# Designing a minibinder for the glycine cleavage system transcriptional repressor

Near its C-terminus, the glycine cleavage system transcriptional repressor of Enterobacterales presents an exposed strand beside a helix. A 67-residue minibinder covers this surface, pairing its first strand with the target's and laying its first helix alongside.

Target sequence: MPIPDKHFLVLTALGTDRPGIVDTITQLVSQCGCNIEDSRLAMFGQEFTFIMLLSGGWNAIAQLEALLPIKSAELDLLTVMKRTKMGAPVSYPSTITAKVDIEDAPGIVERFTNLFSQHHFNLAELVSKTHPSEDGTPARLEIQITAHNPLDDHGLVIHEKFNQLCTELNAQGTISIVNSLMMKQ

Starting binder: MTNREKMLELADEIIDEKLEEMEKLIEESDDDDPYDVEVENTLSNNGGSDDDFELTISFRLRRLRRR

Modelled complex:
Amino acid sequence: MPIPDKHFLVLTALGTDRPGIVDTITQLVSQCGCNIEDSRLAMFGQEFTFIMLLSGGWNAIAQLEALLPIKSAELDLLTVMKRTKMGAPVSYPSTITAKVDIEDAPGIVERFTNLFSQHHFNLAELVSKTHPSEDGTPARLEIQITAHNPLDDHGLVIHEKFNQLCTELNAQGTISIVNSLMMKQ
Amino acid sequence: MTNREKMLELADEIIDEKLEEMEKLIEESDDDDPYDVEVENTLSNNGGSDDDFELTISFRLRRLRRR
């Protein structure tokens, strides 16, 4: 029996949060015969964003591409779709997590992302949140970065550079490198 | 090199040495079960001072038994 070709679509939806909107989108995806391979949802102000990696047969993806704009207009959503491919499975020897707490100021996130970029780490996730001042104290910025190192030993160099950057910026920070390996065949 | 840099290099050497020792003990074991080994090396900076940091190293070993 032939194996059906699998096609992939990245879908992003942005809109004002209201009850049932995510369920409506996922129902449309299911009705077209697509599968959700990965997804993320986040709230930003009064808006939500919902990002999905979808898979399905050629006809299922094409049907969703045809129907989603209509549904988006009904729901008052901004949607973007892009055909894509499943990336090759990659096993990285190291996972790096950095957490930063600092007085908020312009350019802070860039300083930390630049550090990781200079060491050629693959950024997997970046989350930042500003906590407003409540009682005259300055607003605080929290940053969490998850990255992967294709090389085992470069992570310990990053500890020193991260520490130096935190000291320069008067930041509280934690950086962890997790290595996983299998012993005994 | 600063003392901190020396300590970080020593920590890396300790990790490698202990992983080699663990692998030797596991290979010499009578069981044939594989082990999943996870090493976490964490540096925490408490803000504002180059000397105010914490380094933690932990190992997690899990035997993957068949049943």
């Amino acid at each position: 029996m032939p194996i059906p070709d699998k096609h992939f679509l990245v879908l992003t939806a942005l809109g004002t949060d209201r009850p049932g909107i995510v369920d409506t989108i996922t129902q449309l995806v299911s009705q077209c015969g697509c599968n959700i391979e990965d997804s993320r949802l986040a709230m930003f102000g009064q808006e939500f964003t919902f990002i999905m990696l979808l898979s399905g047969g050629w006809n299922a993806i094409a049907q969703l591409e045809a129907l989603l704009p209509i549904k988006s207009a009904e729901l008052d959503l901004l949607t973007v779709m892009k055909r894509t491919k499943m990336g090759a499975p990659v096993s990285y020897p190291s996972t790096i997590t950095a957490k930063v707490d600092i007085e908020d100021a312009p350019g802070i996130v860039e300083r930390f992302t630049n550090l990781f970029s200079q060491h050629h780490f693959n950024l997997a996730e970046l989350v930042s949140k500003t906590h407003p001042s409540e009682d005259g104290t300055p607003a605080r910025l929290e940053i969490q970065i998850t990255a992967h190192n294709p090389l085992d030993d470069h992570g310990l160099v990053i500890h020193e550079k991260f520490n130096q950057l935190c000291t320069e910026l008067n930041a509280q920070g934690t950086i962890s490198i997790v290595n996983s390996l299998m012993m005994k065949q | 090199m600063t003392n901190r840099e020396k300590m970080l290099e020593l920590a890396d050497e300790i990790i490698d040495e202990k992983l080699e020792e663990m692998e030797k003990l596991i290979e010499e074991s009578d069981d044939d079960d594989p082990y999943d080994v996870e090493v976490e090396n964490t540096l925490s900076n408490n803000g504002g001072s180059d000397d105010d940091f914490e380094l933690t190293i932990s190992f997690r070993l899990r035997r993957l038994r068949r049943r």

Every structure here, and every gain, loss or lack of change, is computed rather than measured. Each mutant is compared with the template, the best design up to that point. Residues numbered above 150 are the target's, and all others named are the binder's.

## L8F+I26Q

What do L8F+I26Q do in the binder's helix? The modelled interaction gets much weaker, and the starting design remains the template. L8 originally rests against the target's E160, and I26 against M183 and K184. The mutant cannot be placed reliably, so its contacts are unknown. Crowding by phenylalanine or the loss of nonpolar contact with glutamine could be responsible.

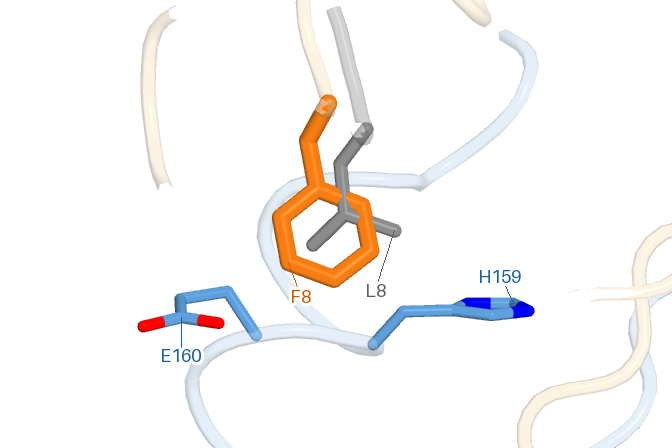
L8F beside target H159 and E160, with the old side chain gray, the new one orange and target residues blue. In every panel, a dashed line is a polar contact in that particular model; some don't hold up in repeat predictions, and the text doesn't count them.

## L8M+E23N

How does L8M+E23N fare? It weakens the modelled interaction and is dropped. Position 8 shifts from the target's E160 to H159, while N23 keeps the contact E23 has with M183. Farther away, the binder's N45 trades a hydrogen bond to the N163 backbone for packing against that residue. The fit along the target helix may be disturbed, but neither substitution is tested alone.

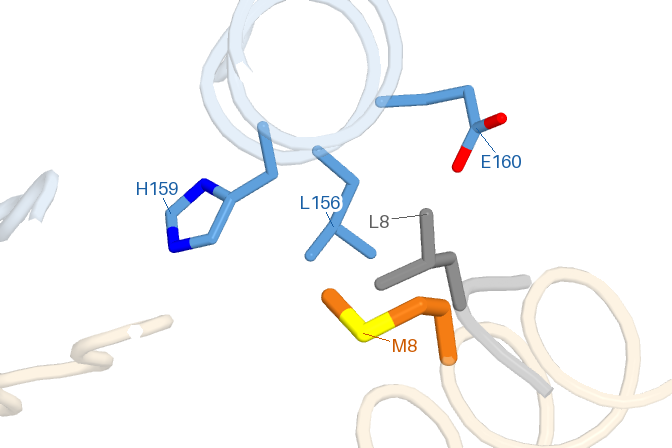
L8M near target L156, H159 and E160.

## D12R+N41V+S44T

What follows from D12R+N41V+S44T? The modelled interaction gets stronger, and this mutant becomes the template. R12 lies against the target's L156, which D12 only grazes. On the binder strand, V41 keeps the asparagine's backbone bonds and L156 contact and adds packing against H159. T44 bonds to T174 as serine does. Better coverage of the nonpolar L156 and the strand preference of valine and threonine may all contribute.

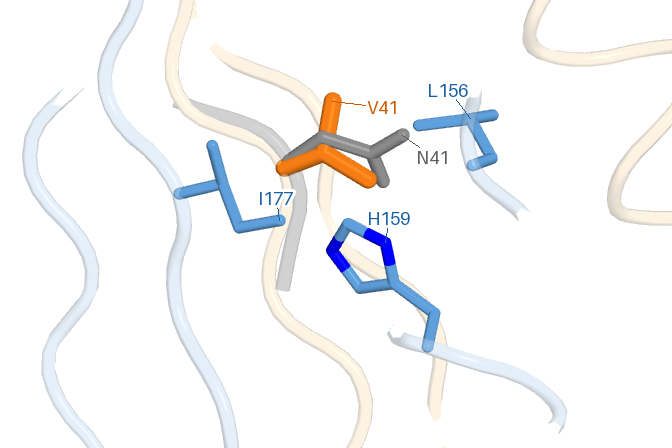
N41V among target L156, H159 and I177.

## R4I+D50E

Does R4I+D50E make a difference? Yes, it strengthens the modelled interaction, and both substitutions are carried forward. Helix position 4 gives up a salt bridge with the target's E160 and settles against N163. In a binder loop, E50 contacts T167 and makes backbone hydrogen bonds to N163 and T167, which D50 hardly reaches. This closer fit to the target helix appears to outweigh the lost charge pair.

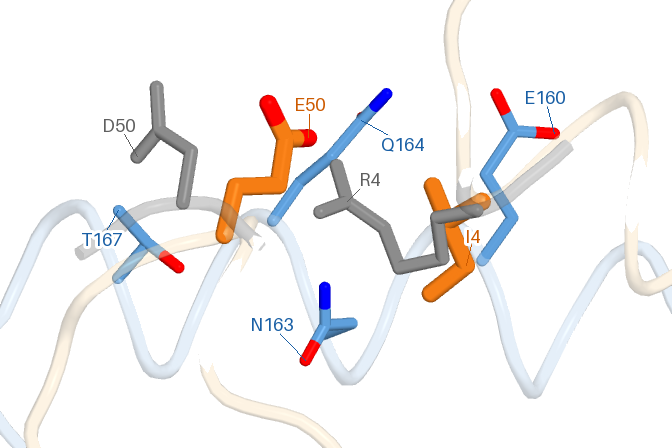
R4I+D50E with target E160, N163, Q164 and T167.

## Y35E+E38W+N45Y

How does the binder strand respond to Y35E+E38W+N45Y? A far weaker modelled interaction results, so the template stays. In the template, Y35 pairs with the target's M183 backbone, E38 contacts V178 and S180, and N45 hydrogen-bonds to N163 and T167. No dependable complex emerges for the mutant. A bulky tyrosine probably cannot reproduce the bonds of N45, although the other substitutions may also do harm.

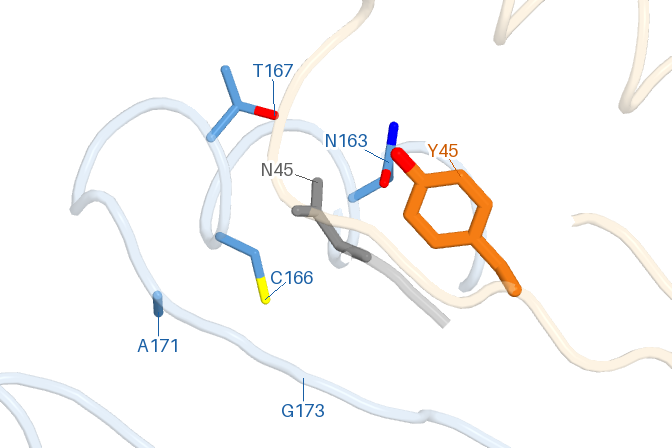
N45Y laid onto the template's pose, with target N163, C166, T167, A171 and G173.

## I4V+E27V

What happens with I4V+E27V in the helix? The modelled interaction is about the same, and neither is kept. The shorter V4 only brushes the target's N163, and V27 loses the glutamate's faint contact with K184. The full reach of isoleucine at position 4 therefore seems dispensable.

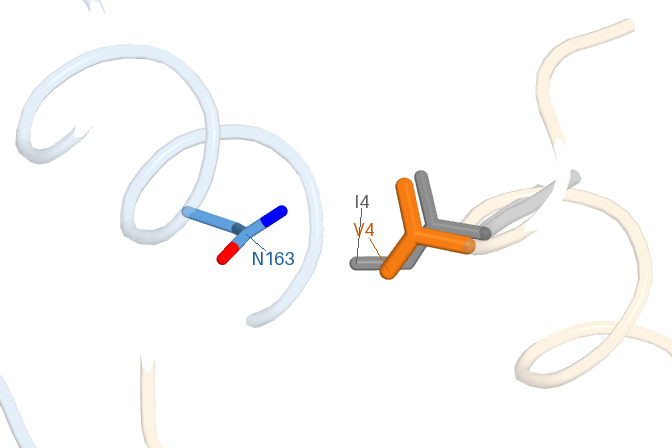
I4V next to target N163.

## D30E+D31H

Do the loop substitutions D30E+D31H matter? They leave the modelled interaction essentially unchanged, and the template stands. E30 loses a marginal contact with the target's K184, and the backbone hydrogen bond of position 31 moves from K184 to Q185. Neighbouring bonds also rearrange, suggesting that the target's tail accepts several arrangements.

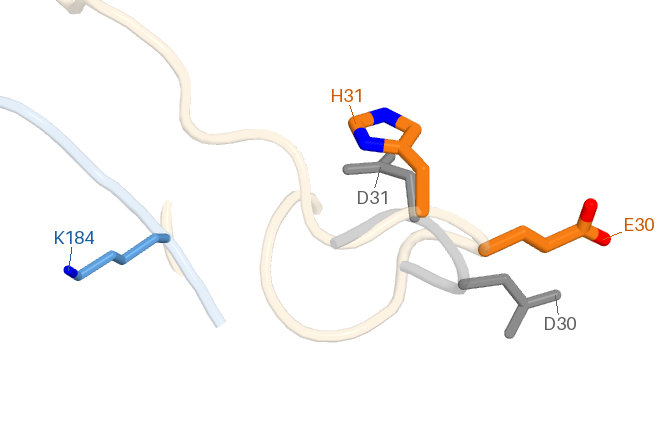
D30E+D31H near target K184.

## T42N+G47T

What is the effect of T42N+G47T? The modelled interaction gets weaker, and the pair is discarded. On the strand, N42 still touches the target's S176 but lacks the threonine's hydrogen bond. In the loop, T47 makes only glancing contacts, as glycine does, while E50 loses its backbone bond to N163. Replacing a flexible glycine may strain this loop, though the two effects are not separated.

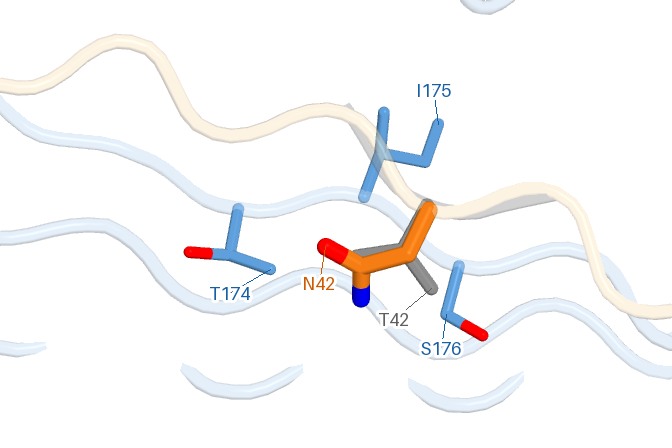
T42N opposite target T174, I175 and S176.

## A11S+D16N+D36A

Where does A11S+D16N+D36A lead? The modelled interaction holds steady, so nothing is carried forward. Before and after, position 11 skims the target's L156, position 16 has no lasting contact, and position 36 lies loosely by L181 and M182. Such peripheral roles probably explain the tolerance.

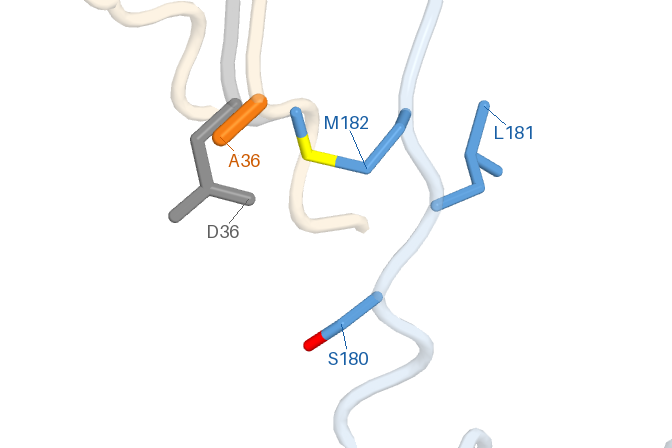
D36A beside target S180, L181 and M182.

## E23K+V41P

How does E23K+V41P compare? Its modelled interaction is weaker, and the template is retained. K23 still meets the target's M183, and P41 keeps the valine's partners, L156, H159 and I177, so these contacts do not explain the decline. Elsewhere, L8 loses contact with H159 and V37 with L181. Proline may distort the binder strand, but the charge reversal could also count, since both mutants that replace E23 fare worse.

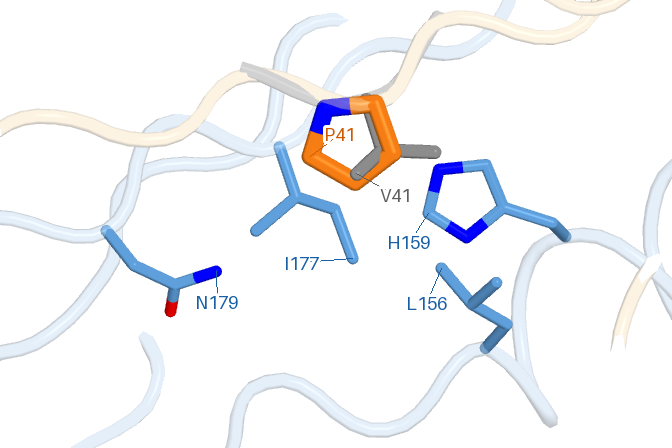
V41P with target L156, H159, I177 and N179.

## E27D+L43P

What comes of E27D+L43P? The modelled interaction weakens sharply, and the mutant is set aside. The template's L43 nestles against the target's H159 and N163 and pairs with the I175 backbone, whereas the mutant has no trustworthy placement. Proline lacks the amide hydrogen used in strand pairing, and position 27 has already tolerated valine, so L43P is the likelier cause.

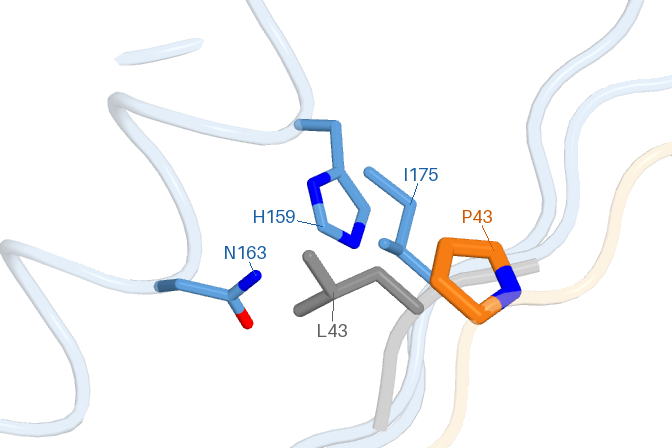
L43P laid onto the template's pose, with target H159, N163 and I175.

## M22Y+P34K

Does M22Y+P34K shift the balance? No appreciable change appears in the modelled interaction, and the template carries on. In the helix, Y22 is as marginal to the target's M183 as methionine is. In the loop, K34 takes over the proline's contact with M182, plausibly through the nonpolar part of its side chain.

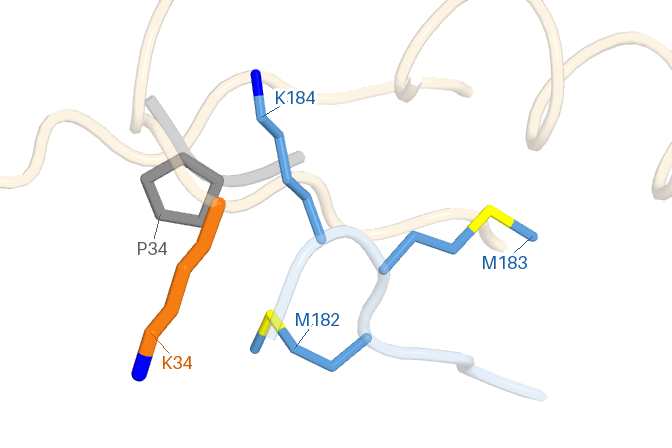
P34K near target M182, M183 and K184.

## T2N+T42Q+E50A

What about T2N+T42Q+E50A? The modelled interaction stays level, and none is adopted. Position 2 remains at the fringe of the target's E160. Q42 lies against T174 and S176 without the threonine's hydrogen bond, so losing that bond is unlikely by itself to explain T42N+G47T. A50 preserves the backbone bonds to N163 and T167, suggesting that they do not require glutamate.

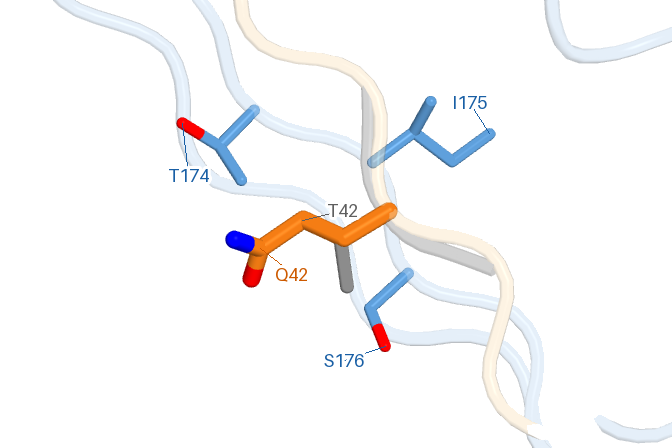
T42Q opposite target T174, I175 and S176.

## V39I+V41T

How does the strand take V39I+V41T? The modelled interaction is little changed, leaving the template in place. I39 maintains backbone pairing with the target's N179, and T41 reproduces the valine's contacts with L156, H159 and I177. Threonine branches just as valine does, so shape may matter more at position 41 than a wholly nonpolar side chain.

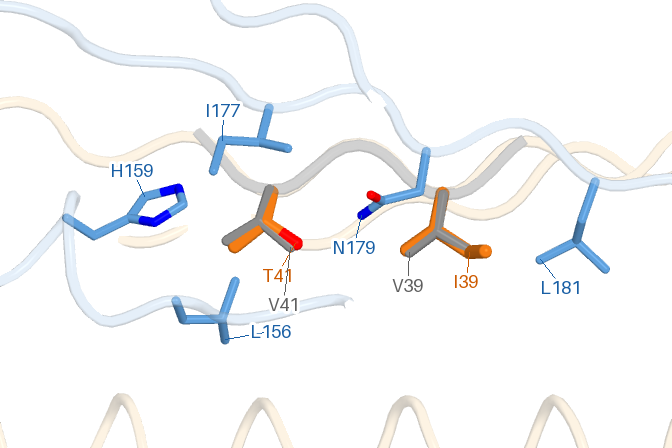
V39I+V41T with target L156, H159, I177, N179 and L181.

## E5Q+V39T

What does E5Q+V39T bring? The modelled interaction gets stronger, making this the new template. In the binder helix, E5 holds a negative charge close to the target's E160, whereas neutral Q5 hydrogen-bonds to it. T39 keeps the backbone pairing with N179, and new hydrogen bonds join R12 to the H154 backbone and D36 to S180. Relief of charge repulsion is a plausible reason, though V39T may contribute.

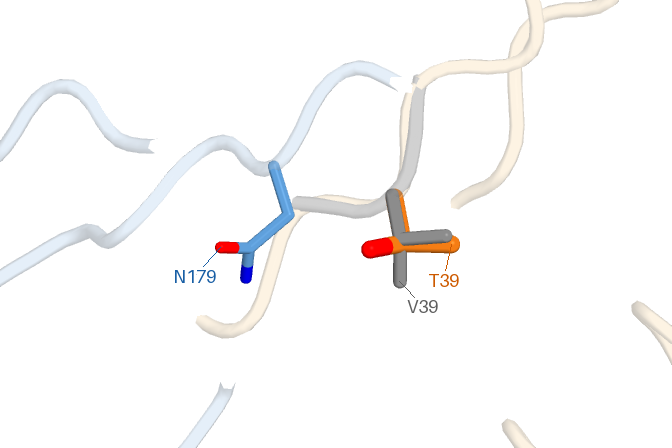
V39T beside target N179.

## R4I+E5Q+D12R+V39T+N41V+S44T+D50E

These accumulated substitutions give the best design overall, with a confidently predicted interface and a modelled interaction far stronger than at the start.

Final binder: MTNIQKMLELAREIIDEKLEEMEKLIEESDDDDPYDVETEVTLTNNGGSEDDFELTISFRLRRLRRR

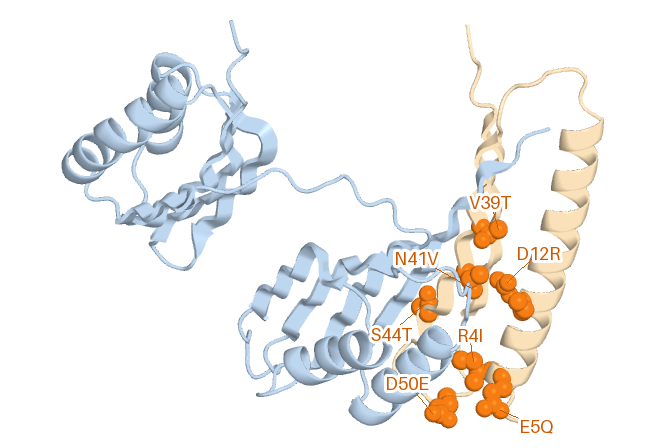
The final complex, with the target pale blue, the binder pale orange and side chains that differ from the start as orange spheres.

## What this target wants from a binder

The predictions favor a regular strand whose positions 35, 37, 39, 41, 43 and 45 pair with the target's backbone from M183 to G173. Facing the target helix, they favor a compact branched residue, valine or threonine, at 41, along with leucine at 43 and a hydrogen-bonding asparagine at 45.

On the binder helix, the favored combination has isoleucine or valine at 4, neutral glutamine at 5 beside the target's E160, and arginine at 12 near H154 and L156. It retains L8 against the target helix, and E23 and I26 against M183. Loop position 50 bonds through its backbone and accepts glutamate or alanine.

The predictions argue against proline within the strand and suggest caution with aromatic residues at 8 or 45, a negative charge at 5, or replacing G47. Because every mutant combines substitutions, each of these single-position preferences remains an inference.